User: The target is an XRE family transcriptional regulator: MSEPEQLSLGAVIRDARKERGWSQTALGEKSGVSRPTIARVESDSDVTTATLAKIAEALGLTLELKGRG

The starting binder is an antibody Fv: VH: EVQLVQSGAEVKKPGSSVKVSCKASGGSFRNNVFSWVRQAPGQGLEWMGGILPIFSLRNYAQKFQGRVTITADESTSTAYMELSSLRSEDTAVYYCARRDVSKNKGDRYSISWGQGTLVTVSS VL: NFMLTQPHSVSESPGKTVTISCTRSSGSIGDNYMYWYQQRPGSAPTTVIYRNDKRPSGVPDRFSGSIDSSSNSASLTISGLKTEDEADYYCQSAGKYLSREVFGGGTKLTVL

Folding the sequences together gives this model.
């Protein structure tokens, strides 16, 4: 499947998960977030910034959200 | 062609910090991954971490977690790497490298390297 | 977490062909993109292969990259060796975006 024309945060998260060999369920367990929520994040659906931070942290990524100094 | 120009060489004492800059010119800044890679004298290349500015997303190598901070300033097209609690084994040339991840234009995913910044840590 | 292993050194005569291997210790070589860098003494690395088998503009076609899933390795092949090819060569694994990056230990190529 071709990549989206614009860079997607969901695609970045999915890439990081797959690089670790993790299923969506495994990422959910490691981040404290349900698998359906992982699926929504990877499809670029709206989720809270707190949820994104949990997922990023589980992937060893640091998310600095827009509006922080 | 994208060019990466790094700040000049530094001599530091153990326990201090160093902040190296990497100014990018040409092409889009925010849709690039900027990686920091170091090379101790006579040694190979060692990845320290990277940043994807469009999402303010960072990834640090486990070895450097807690000592390295990687940032980016979109207004000046500059990436930064700061390494704290310096030790003599941190003496190395520090490189920034840039990869365009915005995709869709054939062979644009090639990697550009900065010229390197020598950081010497000695008492 | 995996390592990439390269031979410490290789040598070959001008005009001949050399292949430098880069073997992944765990997981599949195909899970990530492979990159190859040339570094001459005192200089920054430059990219000779990106995304497994692609050459940046300006890199001669005598440089080629390949992936072999059966040996779990990547290879850099340099045909028609020239003395200016004498350098250190590093393989690197990276994903599409902001993934962990792993470098091989480097290979010193001597052209004699």
């Amino acid at each position: 499947m071709s990549e989206p024309e614009q860079l997607s945060l969901g695609a970045v998260i999915r890439d990081a998960r797959k690089e670790r060999g993790w299923s969506q369920t495994a990422l959910g367990e490691k981040s404290g977030v349900s698998r359906p929520t992982i699926a929504r994040v990877e499809s670029d659906s709206d989720v809270t910034t707190a949820t994104l931070a949990k997922i990023a942290e589980a992937l060893g990524l640091t998310l600095e959200l827009k509006g922080r100094g | 062609e994208v060019q990466l120009v790094q700040s000049g060489a530094e001599v530091k004492k153990p326990g201090s910090s160093v902040k190296v800059s990497c100014k990018a010119s040409g092409g889009s800044f925010r849709n690039n991954v900027f990686s920091w890679v170091r090379q101790a004298p006579g040694q190979g290349l060692e990845w320290m971490g990277g940043i994807l500015p469009i999402f303010s997303l960072r990834n640090y190598a486990q070895k450097f977690q807690g000592r390295v901070t990687i940032t980016a300033d979109e207004s000046t097209s500059t990436a930064y790497m700061e390494l704290s609690s310096l030790r003599s084994e941190d003496t190395a040339v520090y490189y920034c490298a840039r990869r365009d991840v915005s995709k869709n234009k054939g062979d644009r995913y090639s990697i550009s390297w900065g010229q390197g910044t020598l950081v010497t840590v000695s008492s | 977490n995996f390592m990439l292993t390269q031979p410490h050194s290789v040598s070959e005569s001008p005009g001949k062909t050399v292949t430098i291997s880069c073997t992944r210790s765990s997981g599949s070589i195909g899970d990530n993109y492979m990159y190859w860098y040339q570094q001459r003494p005192g200089s920054a690395p430059t990219t000779v292969i990106y995304r497994n088998d692609k050459r940046p503009s300006g890199v001669p076609d005598r440089f080629s990259g390949s992936i072999d899933s059966s040996s779990n390795s990547a290879s850099l092949t340099i045909s028609g060796l020239k003395t200016e090819d004498e350098a250190d060569y590093y393989c690197q694994s990276a994903g599409k975006y902001l993934s962990r990056e792993v470098f091989g230990g480097g290979t010193k190529l001597t052209v004699l």

Where do they meet?

Expert: The modelled site centers on target Leu7 and Val12, covered by Phe55 of the binder's heavy chain (HC) and Tyr97 of its light chain (LC). CDR-H2 pairs backbone to backbone with target Thr62 and Glu64, while CDR-L3 faces the acidic target residues Asp15 and Glu19. Numbering is sequential along each chain. All structures, gains, losses and ties here are computed estimates rather than measurements.

User: Does HC R58W with LC L98W weaken or strengthen the grip?

Expert: It weakens the predicted grip greatly. HC Arg58 starts with a backbone bond to target Thr62 and a salt bridge to Glu64, while LC Leu98 grazes target Leu61. The mutant cannot be placed reliably, so crowding by the tryptophans is only a guess. The starting design remains the baseline, meaning the best so far.

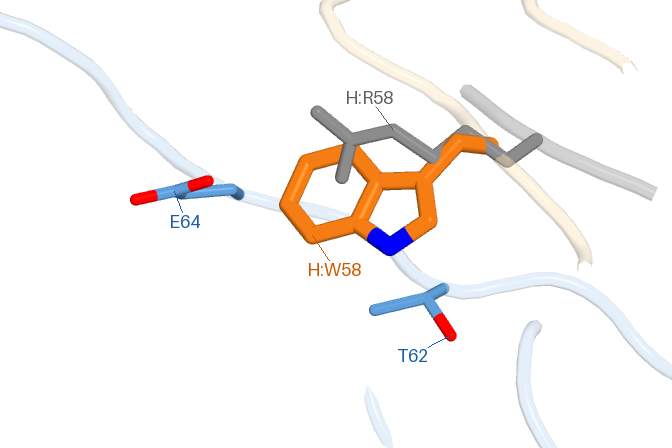
HC R58W beside target Thr62 and Glu64, with the old side chain gray, the new one orange and target residues blue. Here and below, any dashes link polar atoms that lie close in one sampled model; the text goes by what most predictions agree on, which may be fewer bonds.

User: Would HC L57D with LC L98N make the binder better?

Expert: Probably not; it is predicted to be far worse. HC Leu57 rests against target Leu61 and Leu63 in the baseline, and the mutant has no dependable binding position. Trading leucines for polar side chains likely suits this greasy patch poorly, though neither replacement is tested alone.

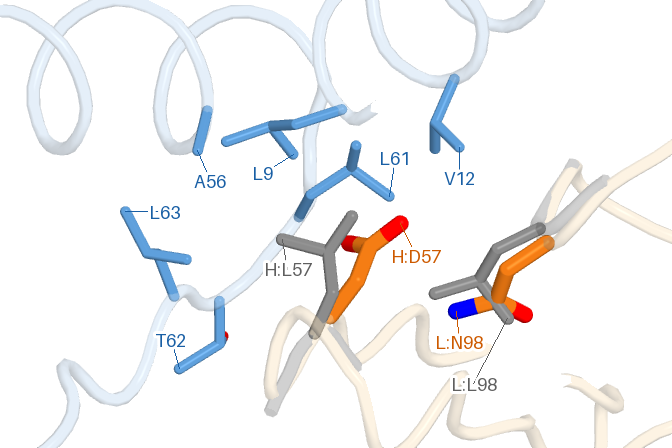
HC L57D and LC L98N, overlaid on the baseline pose near target Leu61, Thr62 and Leu63.

User: Is LC S99K an upgrade over the baseline?

Expert: No, it's a large predicted downgrade. Like serine, the lysine touches target Glu19, and it adds a salt bridge to Asp15. However, LC Tyr97 loses its backbone hydrogen bond to target Asp15, and LC Arg100 stops resting against target Glu19 and Arg20. Disturbing these neighbors may cost more than the charge pair earns.

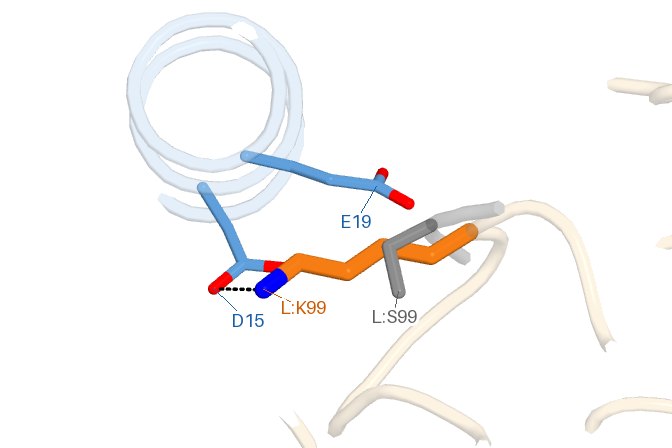
LC S99K with target Asp15 and Glu19.

User: Is the mutant with HC I51L and LC K96R a stronger or weaker binder?

Expert: Stronger, by prediction, and it becomes the baseline. LC Lys96 only brushes target Asp15, whereas arginine hydrogen-bonds to target Ser2 and lies against Pro4. LC Arg100 gains a backbone bond to target Glu19, although other contacts lapse, including HC Leu57 against target Leu61. HC position 51 has no lasting contact either way, so the arginine is the more visible explanation, but its effect isn't isolated.

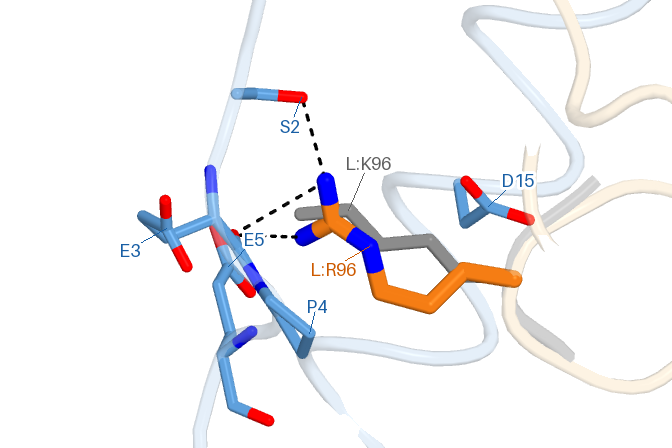
LC K96R with target Ser2, Pro4 and Asp15.

User: Does LC Y33R/G95L push affinity up or down?

Expert: Down, in the predictions. LC Leu95 settles against target Asp15 and Glu19, where glycine hardly reaches Asp15, and LC Arg33 loses tyrosine's faint touch on target Pro4. These contacts don't readily explain the decline.

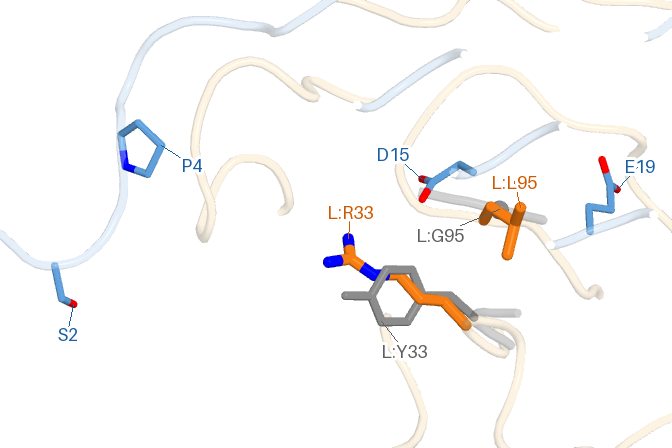
LC Y33R/G95L with target Pro4, Asp15 and Glu19.

User: I only have budget for mutants that improve binding. Does HC V101I with LC Y97M qualify?

Expert: It doesn't; predicted binding falls sharply. HC Ile101 meets target Leu7 just as valine does. LC Met97 still covers target Leu7, Ala11, Val12 and Asp15, but lacks the hydroxyl that tyrosine now uses to bond to the target's Glu5 backbone. That loss plausibly contributes, despite new hydrogen bonds from HC Lys103 and Arg108.

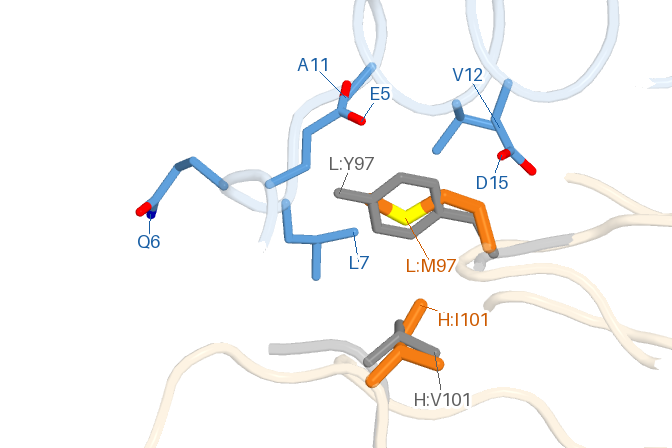
HC V101I and LC Y97M with target Glu5, Leu7, Val12 and Asp15.

User: Does LC R100P loosen or tighten the grip?

Expert: Neither, the modelled grip is essentially unchanged, so the baseline stays. Proline gives up a backbone hydrogen bond to target Glu19 but removes a positive charge near target Arg20, and LC Ser99 picks up a bond to that glutamate. These effects may cancel.

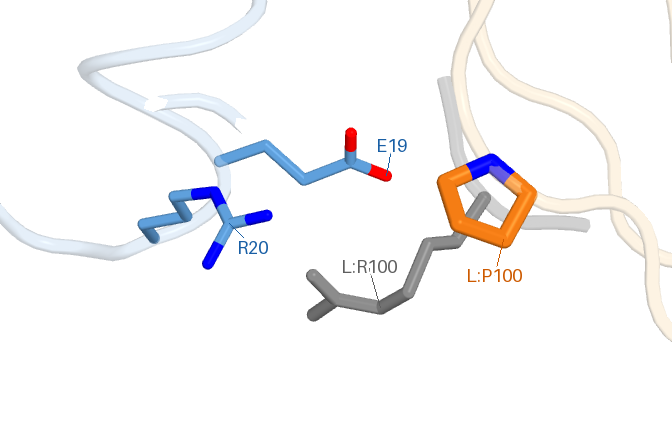
LC R100P with target Glu19 and Arg20.

User: Would HC R58A make the binder better?

Expert: Probably, yes; predicted binding improves, and this becomes the baseline. Alanine keeps the backbone bond to target Thr62 and gives up the salt bridge to Glu64. Meanwhile, HC Tyr60 comes to lie against target Thr62 and hydrogen-bond to Glu64. The short side chain seems to make room for that framework tyrosine.

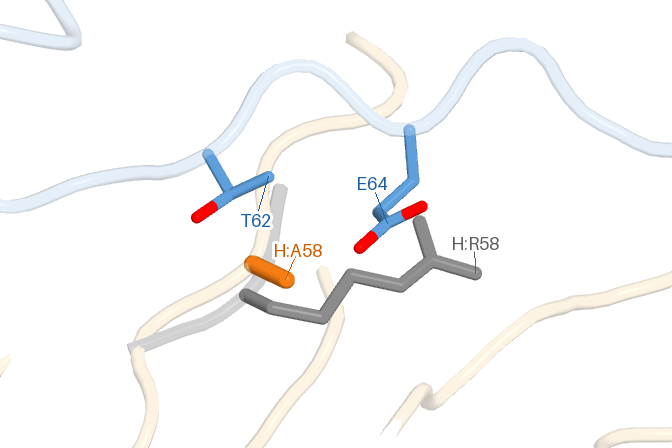
HC R58A with target Thr62 and Glu64.

User: Is HC V101M an upgrade for binding?

Expert: No, it's a predicted sideways move and isn't kept. Methionine contacts target Leu7 as valine does, and HC Leu52 gains contact with target Val12. Extra length appears tolerated but unrewarded.

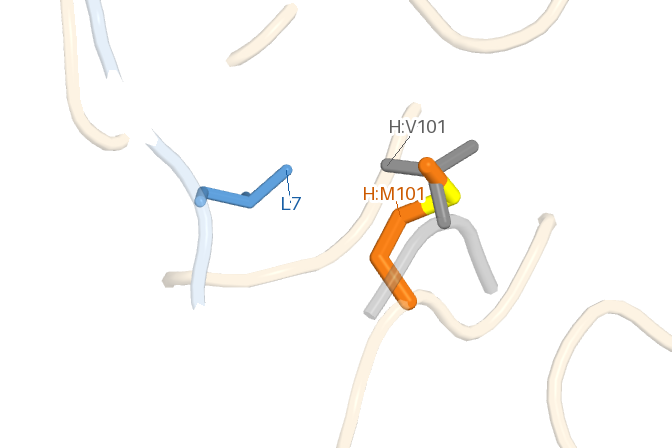
HC V101M with target Leu7.

User: Is HC N31D/S102G stronger or weaker than the baseline?

Expert: Stronger, as computed, and both replacements carry forward. Both positions actually have less contact with target Leu7. Elsewhere, HC Arg108 gains a hydrogen bond to the target's Glu5 backbone, and LC Ser99 gains one to target Glu19. Glycine might let CDR-H3 settle differently, but neither replacement can be credited alone.

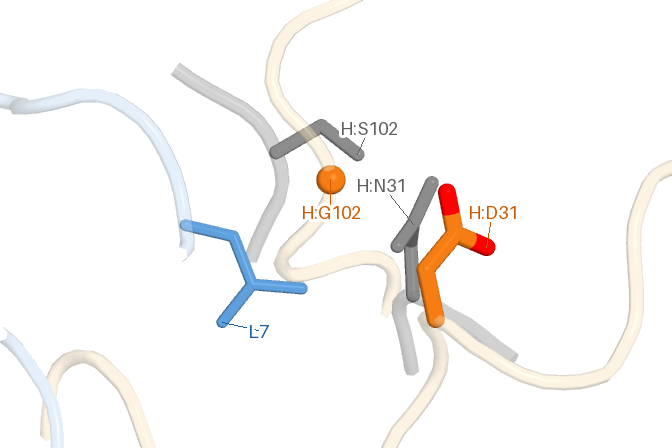
HC N31D/S102G with target Leu7.

User: Which way does HC I54M/A58K push affinity?

Expert: Down, according to the predictions. HC Met54 sits more fully against target Leu7 than isoleucine does, and HC Lys58 adds a salt bridge to target Glu64. Yet HC Tyr60 loses its hold on target Thr62 and Glu64, suggesting that a long side chain at HC position 58 competes with it.

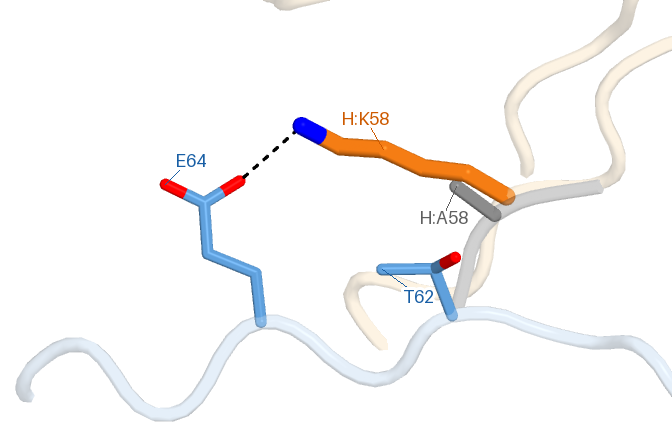
HC A58K with target Thr62 and Glu64.

User: Does HC V33I/A58R qualify for my budget?

Expert: It doesn't; expected binding goes down. Neither residue at HC position 33 engages the target consistently. The restored arginine leans on target Glu64, while HC Tyr60 loses its hydrogen bond there and LC Ser99 loses its bond to target Glu19. The same competition may apply, though an indirect effect of HC Ile33 is possible.

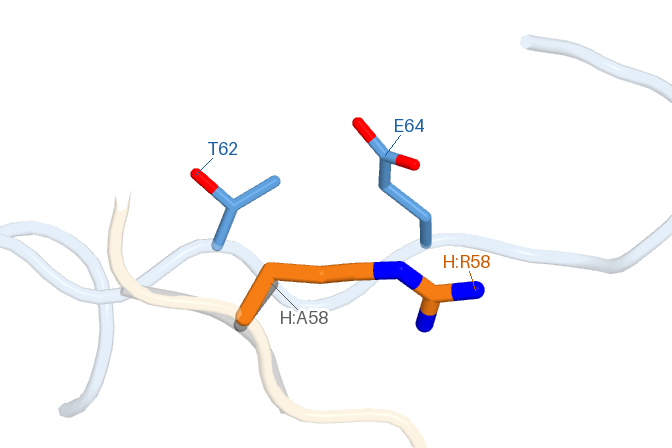
HC A58R with target Thr62 and Glu64.

User: Does HC A58R/R108G weaken or strengthen the grip?

Expert: It weakens the computed grip severely. HC Arg58 forms a salt bridge with target Glu64, and HC Tyr60 again loses its contacts. With glycine at HC position 108, arginine's hydrogen bond to the target's Glu5 backbone disappears, as does the one from LC Tyr97. Damage at separate parts of the site may explain the size of the drop.

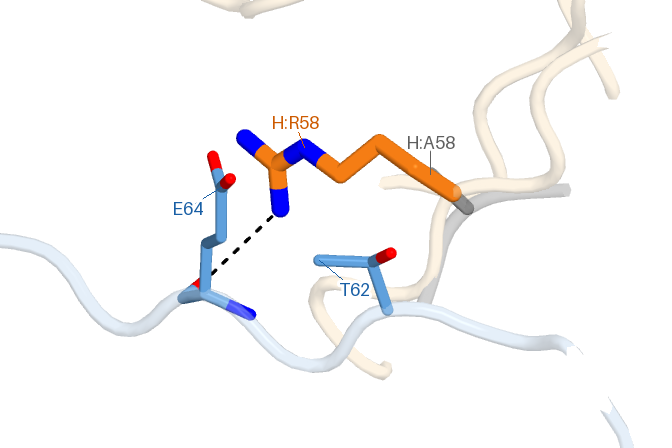
HC A58R beside target Thr62 and Glu64.

User: Would LC R51L/R96M improve the binder?

Expert: Probably not; the prediction looks worse. LC Leu51 loses arginine's light touch on target Pro4. LC Arg96 only skims target Asp15 in this baseline, and methionine bonds to it through the backbone. Other contacts appear, though LC Ser99 loses its bond to target Glu19. The contacts give no clear reason, but removing positive charges near acidic target residues could be costly.

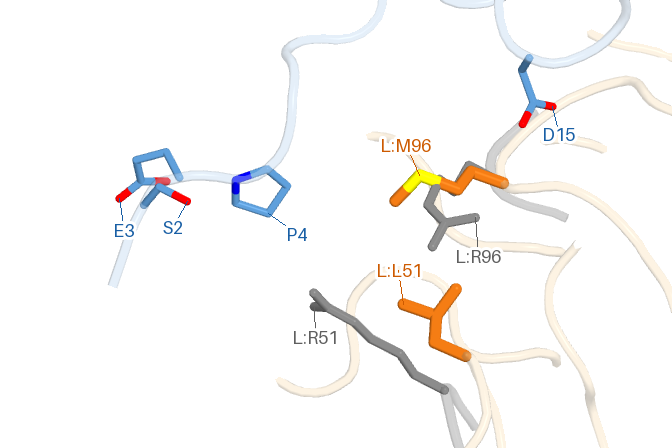
LC R51L/R96M with target Glu3, Pro4 and Asp15.

User: Is HC F55Y/K103G an upgrade over the baseline?

Expert: No, it's predicted to be a sideways move, and the baseline stands. HC Tyr55 keeps phenylalanine's contacts with target Leu7, Ser8, Leu9 and Val12 and adds a hydrogen bond to the Leu9 backbone. HC Gly103 loses lysine's contact with target Gln6. The changes may offset each other, or both may matter little.

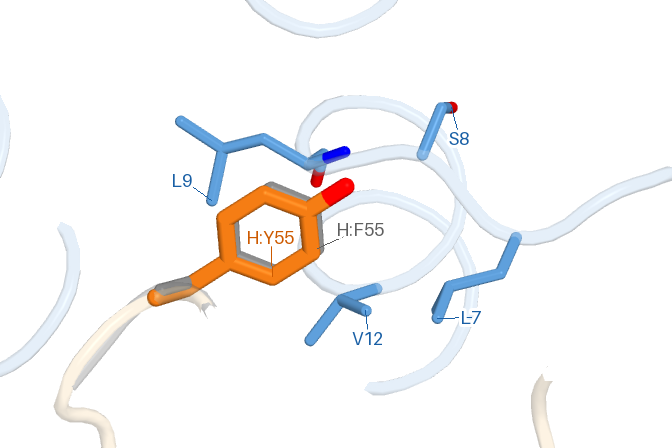
HC F55Y with target Leu7, Ser8, Leu9 and Val12.

User: Which design is best overall?

Expert: The one carrying HC N31D/I51L/R58A/S102G and LC K96R. It is predicted to bind far better than the start, with a confidently modelled interface.

Its sequence is: VH: EVQLVQSGAEVKKPGSSVKVSCKASGGSFRDNVFSWVRQAPGQGLEWMGGLLPIFSLANYAQKFQGRVTITADESTSTAYMELSSLRSEDTAVYYCARRDVGKNKGDRYSISWGQGTLVTVSS VL: NFMLTQPHSVSESPGKTVTISCTRSSGSIGDNYMYWYQQRPGSAPTTVIYRNDKRPSGVPDRFSGSIDSSSNSASLTISGLKTEDEADYYCQSAGRYLSREVFGGGTKLTVL

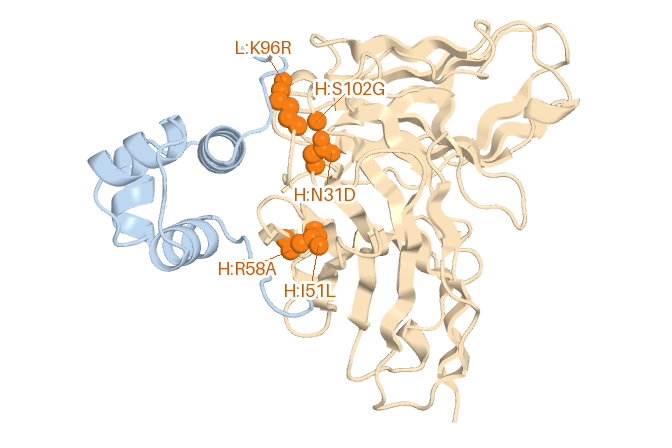
The whole final complex, with the target pale blue, the binder pale orange and side chains that differ from the start as orange spheres.

User: What does this target want from a binder?

Expert: The predictions favor hydrophobic cover over target Leu7 and Val12: an aromatic ring at HC position 55, a nonpolar residue at HC 101, where valine suffices, and LC Tyr97. That tyrosine and HC Arg108 also hydrogen-bond to the target's Glu5 backbone, and mutants replacing either fare far worse, though each carries another replacement.

Along target Leu61 to Glu64, they favor backbone pairing through HC Ser56 and Ala58, a hydrophobic HC Leu57, and a small side chain at HC 58, apparently leaving room for HC Tyr60. Near target Asp15 and Glu19, they favor a small, polar LC Ser99. LC Arg96, HC Asp31, HC Leu51 and HC Gly102 have support only from paired replacements.

The predictions discourage long or bulky residues at HC 58, polar replacements facing target Leu61 and Leu63, and lysine at LC 99. On this target, a new salt bridge looks like a poor trade when it costs neighboring residues their contacts.